Client: The target is a PAS domain-containing protein from Nocardioides sp. HM61. Its site mixes acidic loops with a helix bearing both charged and aromatic side chains. How can a nanobody cover the greasy parts while satisfying the polar ones?

The target sequence is: MKRNVERLRQELEETGQQLADLRSRFDDAQQVANMGDFDWHIESDESSWSDQLYRIYGYQPQEFNASYDRFLSMVHPDDRDAVTATHRRVYETGGAWSMVERIVRPDGEVRHLATNGEVVKDEVGTPVRLRGTCVDITDRLRAENVVQGISAARLALQMGDVDSVAAFLDRTLQAARAMTTGDLVLNRSDDPDERGMVRSAARSRQT

The starting nanobody is: EVQLVESGGGVVQPGGSLRLSCVASRISYEMKATAWYRQTPGNQRDWLATIPRSGRSFYADSVKGRFTVSRDNAKNTVYLQMNSLRPEDTALYYCRDLAKNYWGQGTLVTVSS

Co-folded model of the target and the binder:
């Protein structure tokens, strides 16, 4: 009896070690790829986020319990309608989606996430989960924008259009900076459930 | 043991309307995310609509615009409002609690051609 219990305890400890090692290696791979994953359960409004997804959003791993409304509060206000419309469409059609949306970190930095996800249906065809991955593509997009702006300036210079050279470079620098900043109102509360929640500034939307 | 109970089925002419209700068999069970289905003889059940406790509803394409799911949490009741009914809507209609996988026995809707 006691010998069998000790064997079972050792097997549980070894399995727990293997699980911890696998989780650590998975997290390392996600950090290298700058990728996180999510799995949202509609019936409970509970979402499981990988540790890397929390870091991409600018939080400590597992710092808060993600709900749909909490997630949406961290999406850039201008992108929220497109995000919710996409999630509704996919839930209702049972398909997959791919989009780029902006999120806002607690420090105000804007990141661009390439999201790919799918609906999971149960055995009777009911859509019950949305799951997928997010890749932070912000640095890649900024680099591409800068290269395109420099190329346009070089063409203008070859054509002798000096005024256009300065205009292209100025727009390129402004666009690159704007990709990671915005006129946003951050919740700076010490409460972790409220910190970093975002509202758009009214003036940034008016023309 | 908890079961869901559907009611409000009946016979209606094409273009007519019906409202179905779904309640739990025990008052103590608070219904969670709830979905509606229908089934014709010889076929599997088709998902129609889902309403979480938050009230944000979702619909299959076949019923979008004609059916509306709603809930009254104070009465612990979920409703399916069916408008512009067609003969092909004739089926046995079920509700289901997604959290515990509780089902009802169904309520028959007949749309006479």
């Amino acid at each position: 009896m006691k010998r069998n219990v000790e064997r079972l305890r050792q097997e549980l400890e070894e399995t727990g070690q293997q699980l911890a090692d696998l989780r650590s290696r998975f997290d390392d791979a996600q950090q290298v790829a700058n990728m996180g994953d999510f799995d949202w359960h509609i019936e409970s409004d509970e979402s499981s986020w990988s540790d890397q997804l929390y870091r991409i959003y600018g939080y400590q791993p597992q710092e808060f319990n993600a709900s749909y409304d909490r997630f949406l509060s961290m999406v850039h206000p201008d992108d929220r309608d497109a995000v919710t419309a996409t999630h509704r469409r996919v839930y209702e059609t049972g398909g997959a989606w791919s989009m780029v949306e902006r999120i806002v970190r607690p420090d105000g930095e804007v990141r661009h996430l390439a999201t790919n996800g799918e609906v999971v249906k149960d055995e009777v065809g009911t859509p019950v989960r949305l799951r997928g991955t997010c890749v932070d593509i912000t640095d890649r997009l900024r680099a591409e924008n800068v290269v395109q702006g420099i190329s346009a300036a070089r063409l203008a210079l070859q054509m002798g259009d000096v005024d256009s050279v300065a205009a292209f470079l100025d727009r390129t620098l402004q666009a690159a900076r704007a990709m990671t900043t915005g006129d946003l109102v951050l919740n700076r509360s010490d409460d972790p459930d409220e910190r970093g929640m975002v509202r758009s500034a009214a003036r940034s939307r008016q023309t | 043991e908890v079961q869901l109970v559907e009611s409000g089925g009946g016979v209606v002419q094409p273009g007519g309307s019906l409202r179905l209700s779904c309640v739990a068999s025990r008052i103590s069970y608070e219904m969670k995310a709830t979905a509606w289905y229908r089934q014709t003889p010889g076929n599997q059940r088709d998902w129609l609509a889902t309403i979480p406790r938050s009230g944000r509803s979702f619909y299959a394409d076949s019923v979008k615009g004609r059916f509306t799911v709603s809930r009254d949490n104070a009465k612990n009741t979920v409703y399916l409002q069916m408008n512009s009914l067609r003969p092909e809507d004739t089926a046995l209609y079920y509700c289901r609690d997604l959290a515990k996988n509780y089902w009802g026995q169904g309520t028959l809707v007949t749309v006479s051609s």

Consultant: Initially, binder CDR2 faces the target's helical R88, Y91 and E92, while CDR3 reaches its loop residues D122 and T126. Numbering is sequential along each chain, not by an antibody scheme. All structures and effects on binding here are a model's estimates, not measurements.

Client: Each trial modifies the parent, meaning the best design so far. The first is P52L+S54N in CDR2. P52 grazes target I42, and S54 has no steady contact. Is affinity unchanged?

Consultant: No, predicted affinity increases, and this becomes the parent. L52 rests against target I42, while N54 finds no steady partner. The added hydrophobic contact may help, though neither replacement is tested alone.

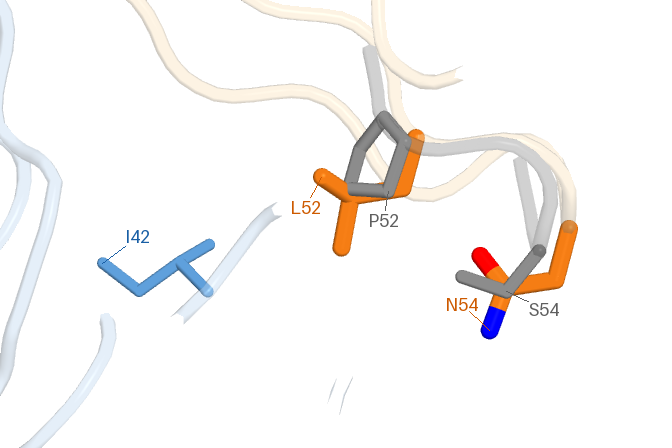
P52L+S54N beside target I42, with old side chains gray, new ones orange and target residues blue. Dashes in these pictures mark polar contacts in a single prediction; a bond that most other predictions lack is treated as absent in the text.

Client: Next is Y59N+R96F. The backbone of CDR2's Y59 hydrogen-bonds to target E92. In CDR3, R96 forms a salt bridge with target D122 and a hydrogen bond to T126. Is binding worse or better?

Consultant: Far worse, by prediction, with no reliable placement of the nanobody. Phenylalanine can supply neither of arginine's polar interactions, a plausible cause, although Y59N may contribute.

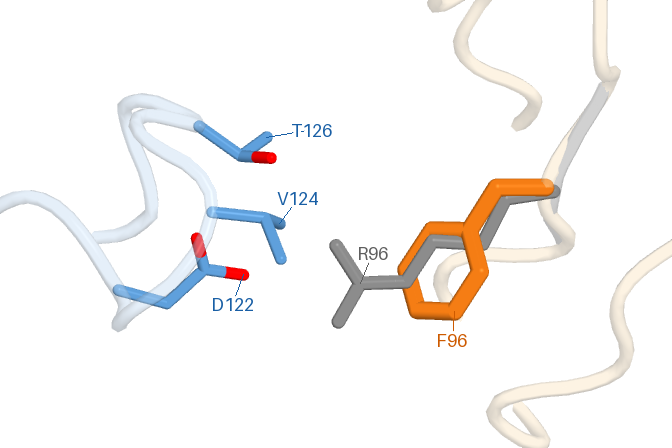
R96F overlaid on the parent's pose, near target D122, V124 and T126.

Client: Take R56N+L98A. CDR2's R56 sits near the like charge of target R88, and CDR3's L98 lies against target E43 and T126. If these are the only differences, does binding stay the same?

Consultant: No, it is expected to fall sharply, and the docking becomes uncertain. Removing a repulsion should help in principle, so suspicion falls on alanine being too short to fill leucine's space.

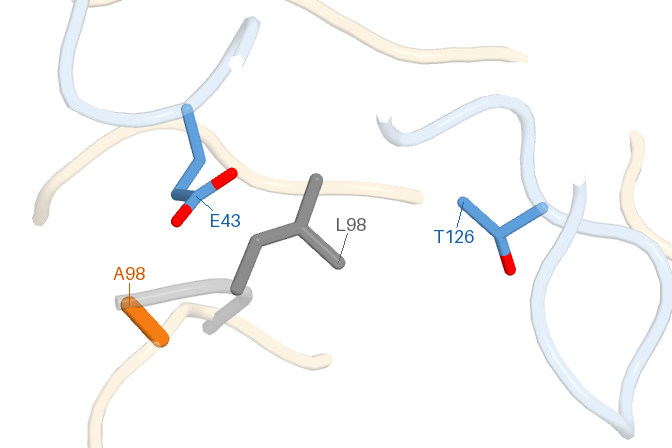
L98A overlaid on the parent's pose, near target E43 and T126.

Client: In CDR2, T50 touches and hydrogen-bonds to target Y91, and the S57 backbone bonds to target R88. Is the target held less tightly after T50L+S57E?

Consultant: Yes, less tightly in the model. E57 keeps the backbone bond, but L50 only brushes target I42, and framework W47 also loses Y91. Binder R53 and A99 gain contacts with target E43, including a salt bridge from R53, but these apparently cannot make up for the loosened hold on Y91.

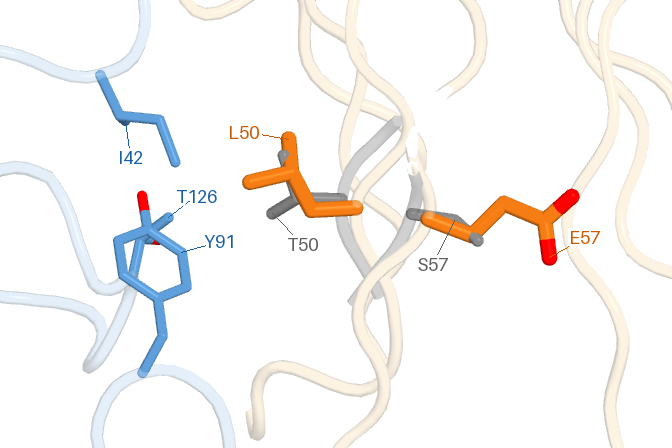
T50L+S57E with target I42, Y91 and T126.

Client: R56L+Y59F+R96H alters the binder's charge near target R88, its backbone link to E92, and its bonds to D122 and T126. Does affinity survive intact?

Consultant: No, computed affinity drops steeply, and no dependable complex emerges. Histidine is shorter than arginine and mostly neutral, so it probably cannot keep the salt bridge, but three simultaneous replacements blur the cause.

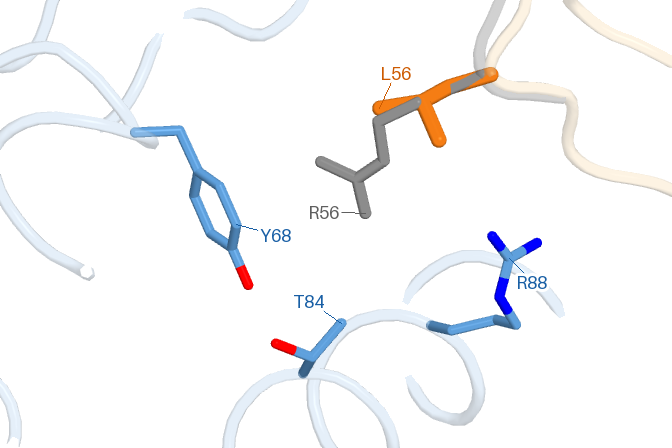
R56L overlaid on the parent's pose, near target Y68, T84 and R88.

Client: What about R56M+A99Y? R56 is still close to target R88, and CDR3's A99 skims target E43. Worse or better?

Consultant: Better, the prediction says, and this is the new parent. M56 settles against target Y68, Y99 against S44, and L52 now reaches W40. Framework Y37 loses target V124, and W47 loses T126. Relieved repulsion and extra buried surface could both contribute.

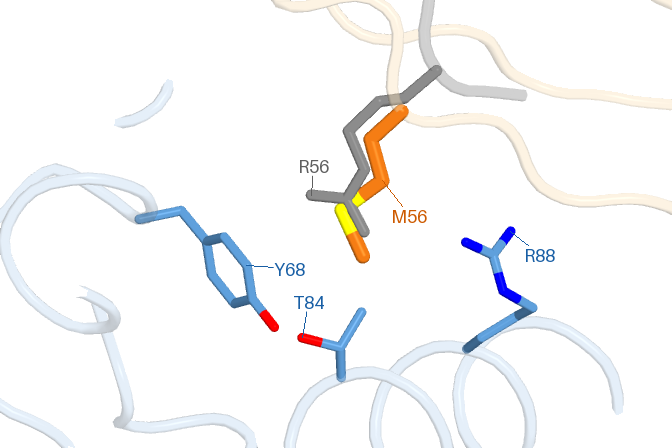
R56M with target Y68, T84 and R88.

Client: Now F58V+R96K. CDR2's F58 spans target R88, Y91 and E92, while R96 ties down D122 and T126. With only those differences, does binding hold level?

Consultant: No, modelled binding decreases greatly, leaving no trustworthy arrangement. Valine offers much less surface than the ring. Lysine keeps the charge but lacks arginine's branched set of hydrogen-bond donors. Either loss might be enough.

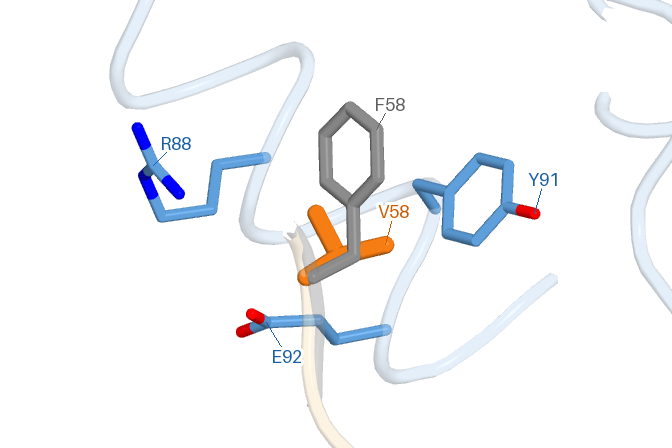
F58V overlaid on the parent's pose, near target R88, Y91 and E92.

Client: T50V+Y99L replaces the binder's hydrogen-bonding partner for target Y91 and its ring against S44. Is the grip looser?

Consultant: Yes, it is predicted to be looser. V50 still touches target Y91, L99 meets E43 and S44, and W47 regains T126. Valine resembles threonine in shape but has no hydroxyl, so the missing hydrogen bond is a likely cost, possibly along with the lost ring.

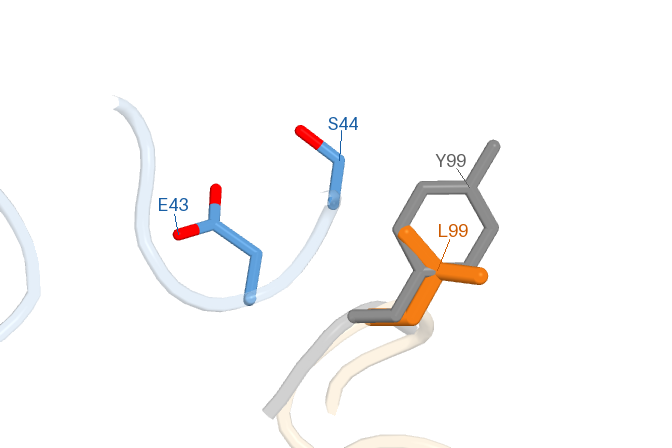
Y99L with target E43 and S44.

Client: In the current parent, N54 hydrogen-bonds to target D69, and Y99 rests on S44. Does N54H+Y99H leave affinity as it is?

Consultant: No, expected affinity drops. H54 makes only glancing contact with target D45, and H99 with E43. Both earlier interactions are gone, suggesting that histidine reproduces neither asparagine's bonding geometry nor tyrosine's reach here.

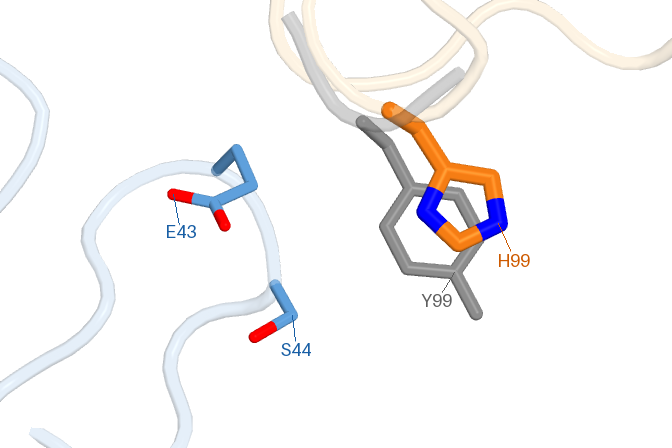
Y99H with target E43 and S44.

Client: L98Y+Y99R changes neighbors in CDR3, which cover target E43 and T126, and S44, respectively. Does binding get worse or better?

Consultant: Much worse in the prediction, which cannot settle on a binding mode. Arginine might seem suited to an acidic loop, but any benefit is hidden. Tyrosine may be too bulky at 98, or losing the ring at 99 may matter.

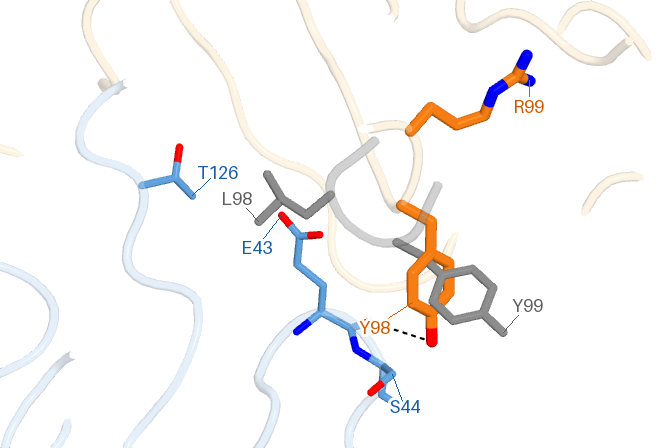
L98Y+Y99R with target E43, S44 and T126.

Client: Consider T34V+L52P+S57Q. CDR1's T34 has no steady target contact, L52 touches target W40 and I42, and S57 bonds to R88 through its backbone. Does binding remain the same?

Consultant: No, computed binding increases, making this the parent. V34 stays off the target, the restored P52 touches I42, and Q57 keeps the backbone bond. Binder A33 gains a backbone-to-backbone hydrogen bond with target E43, while F58 loses E92. The loops may sit more favorably, but no single replacement can take the credit.

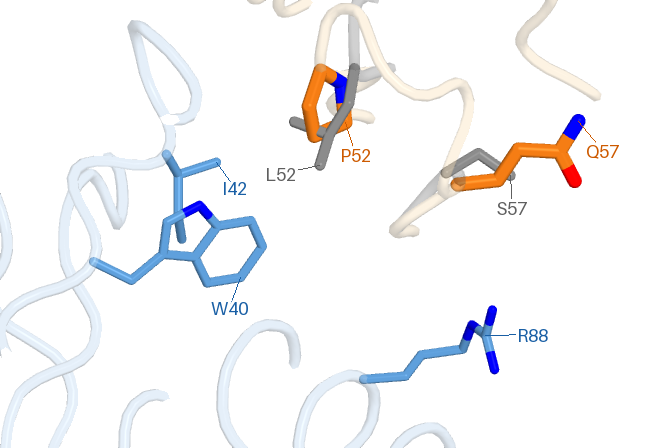
L52P+S57Q with target W40, I42 and R88.

Client: T50R+R96F replaces the binder residues bonded to target Y91 and to D122 and T126. Is the target bound less tightly?

Consultant: Yes, far less tightly by prediction, with no credible docked structure. A long arginine probably crowds threonine's small space, and phenylalanine again leaves D122 without its partner.

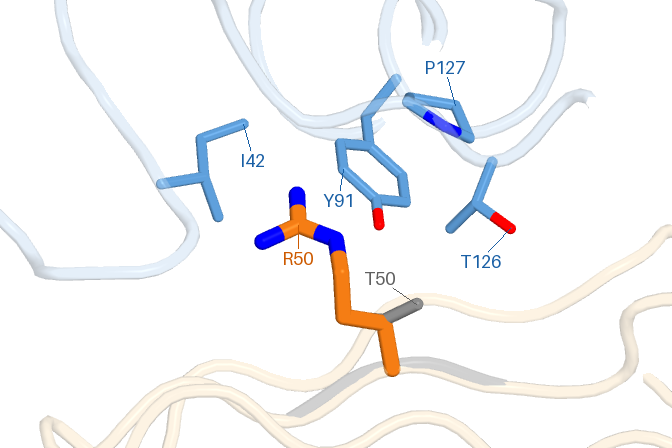
T50R overlaid on the parent's pose, near target I42, Y91, T126 and P127.

Client: P52 lies against target I42, and L98 against E43 and T126. Is affinity preserved with P52K+L98A?

Consultant: No, predicted affinity falls a long way, and the nanobody's position is unresolved. L98A now features in two large losses, which strengthens the case against it, though a charged lysine beside hydrophobic I42 could also hurt.

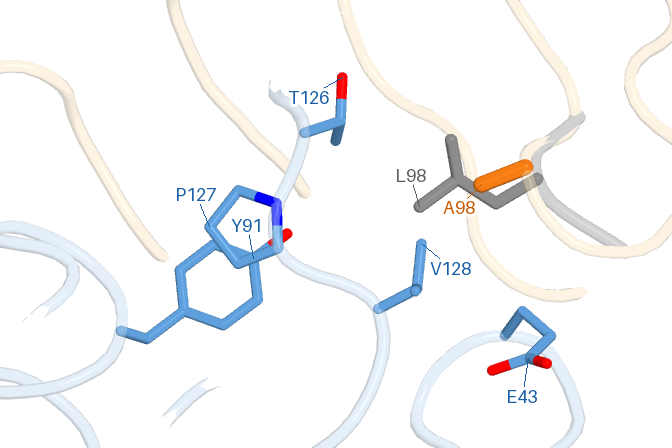
L98A overlaid on the parent's pose, near target E43, Y91, T126, P127 and V128.

Client: Then A33G+L98W. CDR1's A33 touches target E43 and bonds to its backbone, while L98 bridges E43 and T126. Worse or better?

Consultant: Far worse, as modelled. G33 has no steady contact, and W98 keeps target E43 but loses T126. P52 leaves target I42 and M56 leaves Y68, although W47 gains P127. The large indole may shift the nanobody, and flexible glycine may loosen CDR1.

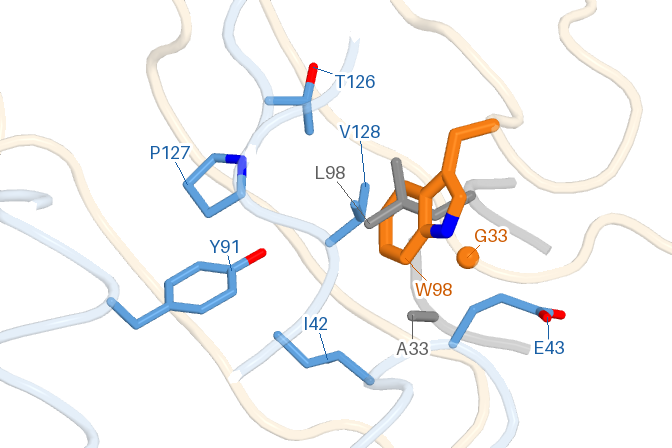
A33G+L98W with target I42, E43, Y91, T126, P127 and V128.

Client: With P52L+R96Y, the old residues contact target I42, and D122 and T126, respectively. If nothing else differs, is binding the same?

Consultant: No, a large decrease is predicted, without a convincing complex. Earlier parents accommodate L52, so R96Y is the likelier cause: tyrosine can hydrogen-bond but cannot form the salt bridge.

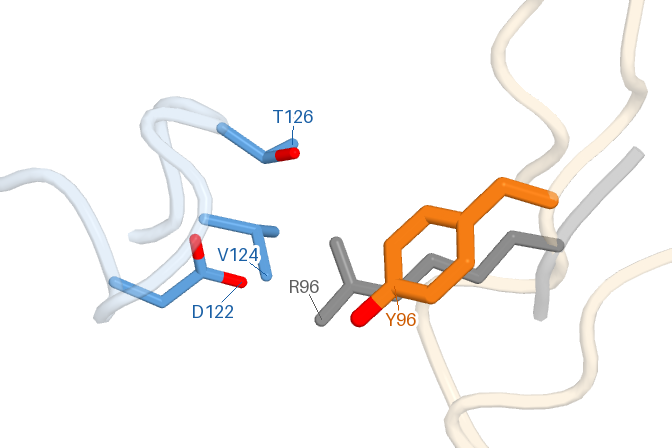
R96Y with target D122, V124 and T126.

Client: Which design comes out best overall?

Consultant: The parent from the eleventh trial, which carries T34V+S54N+R56M+S57Q+A99Y relative to the start. It is predicted to bind far better, with a confidently modelled interface.

Its sequence is: EVQLVESGGGVVQPGGSLRLSCVASRISYEMKAVAWYRQTPGNQRDWLATIPRNGMQFYADSVKGRFTVSRDNAKNTVYLQMNSLRPEDTALYYCRDLYKNYWGQGTLVTVSS

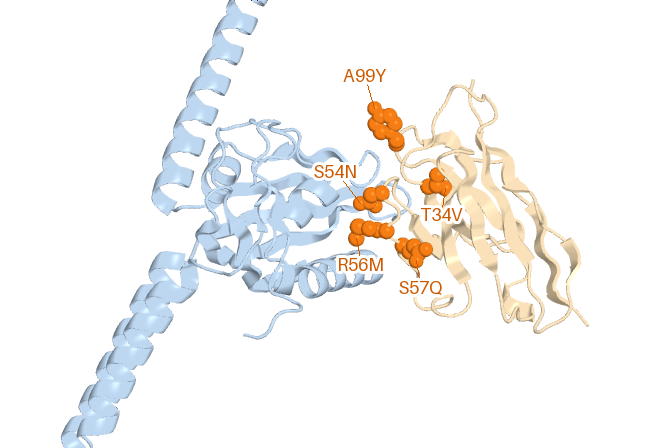
The final complex, with the target pale blue, the binder pale orange and side chains differing from the start as orange spheres.

Client: So what does this target want from a binder?

Consultant: The predictions favor arginine at binder position 96 for target D122 and T126, with framework Y37 also bonding to T126. They favor a medium-sized leucine at 98 between target E43 and T126, and alanine at 33 and tyrosine at 99 along the loop bearing E43 and S44.

At target Y91, they favor threonine's small size and hydroxyl at binder position 50, with aromatic W47 and F58 alongside. The backbones of binder residues 57 and 59 bond to target R88 and E92, and K64 pairs with E92. Uncharged methionine at 56 suits target Y68, and proline or leucine at 52 suits I42.

They argue against replacing R96, even with lysine, shrinking or enlarging L98, removing the hydroxyl at 50, or giving up Y99. Because replacements always come in groups, each of these preferences remains an inference.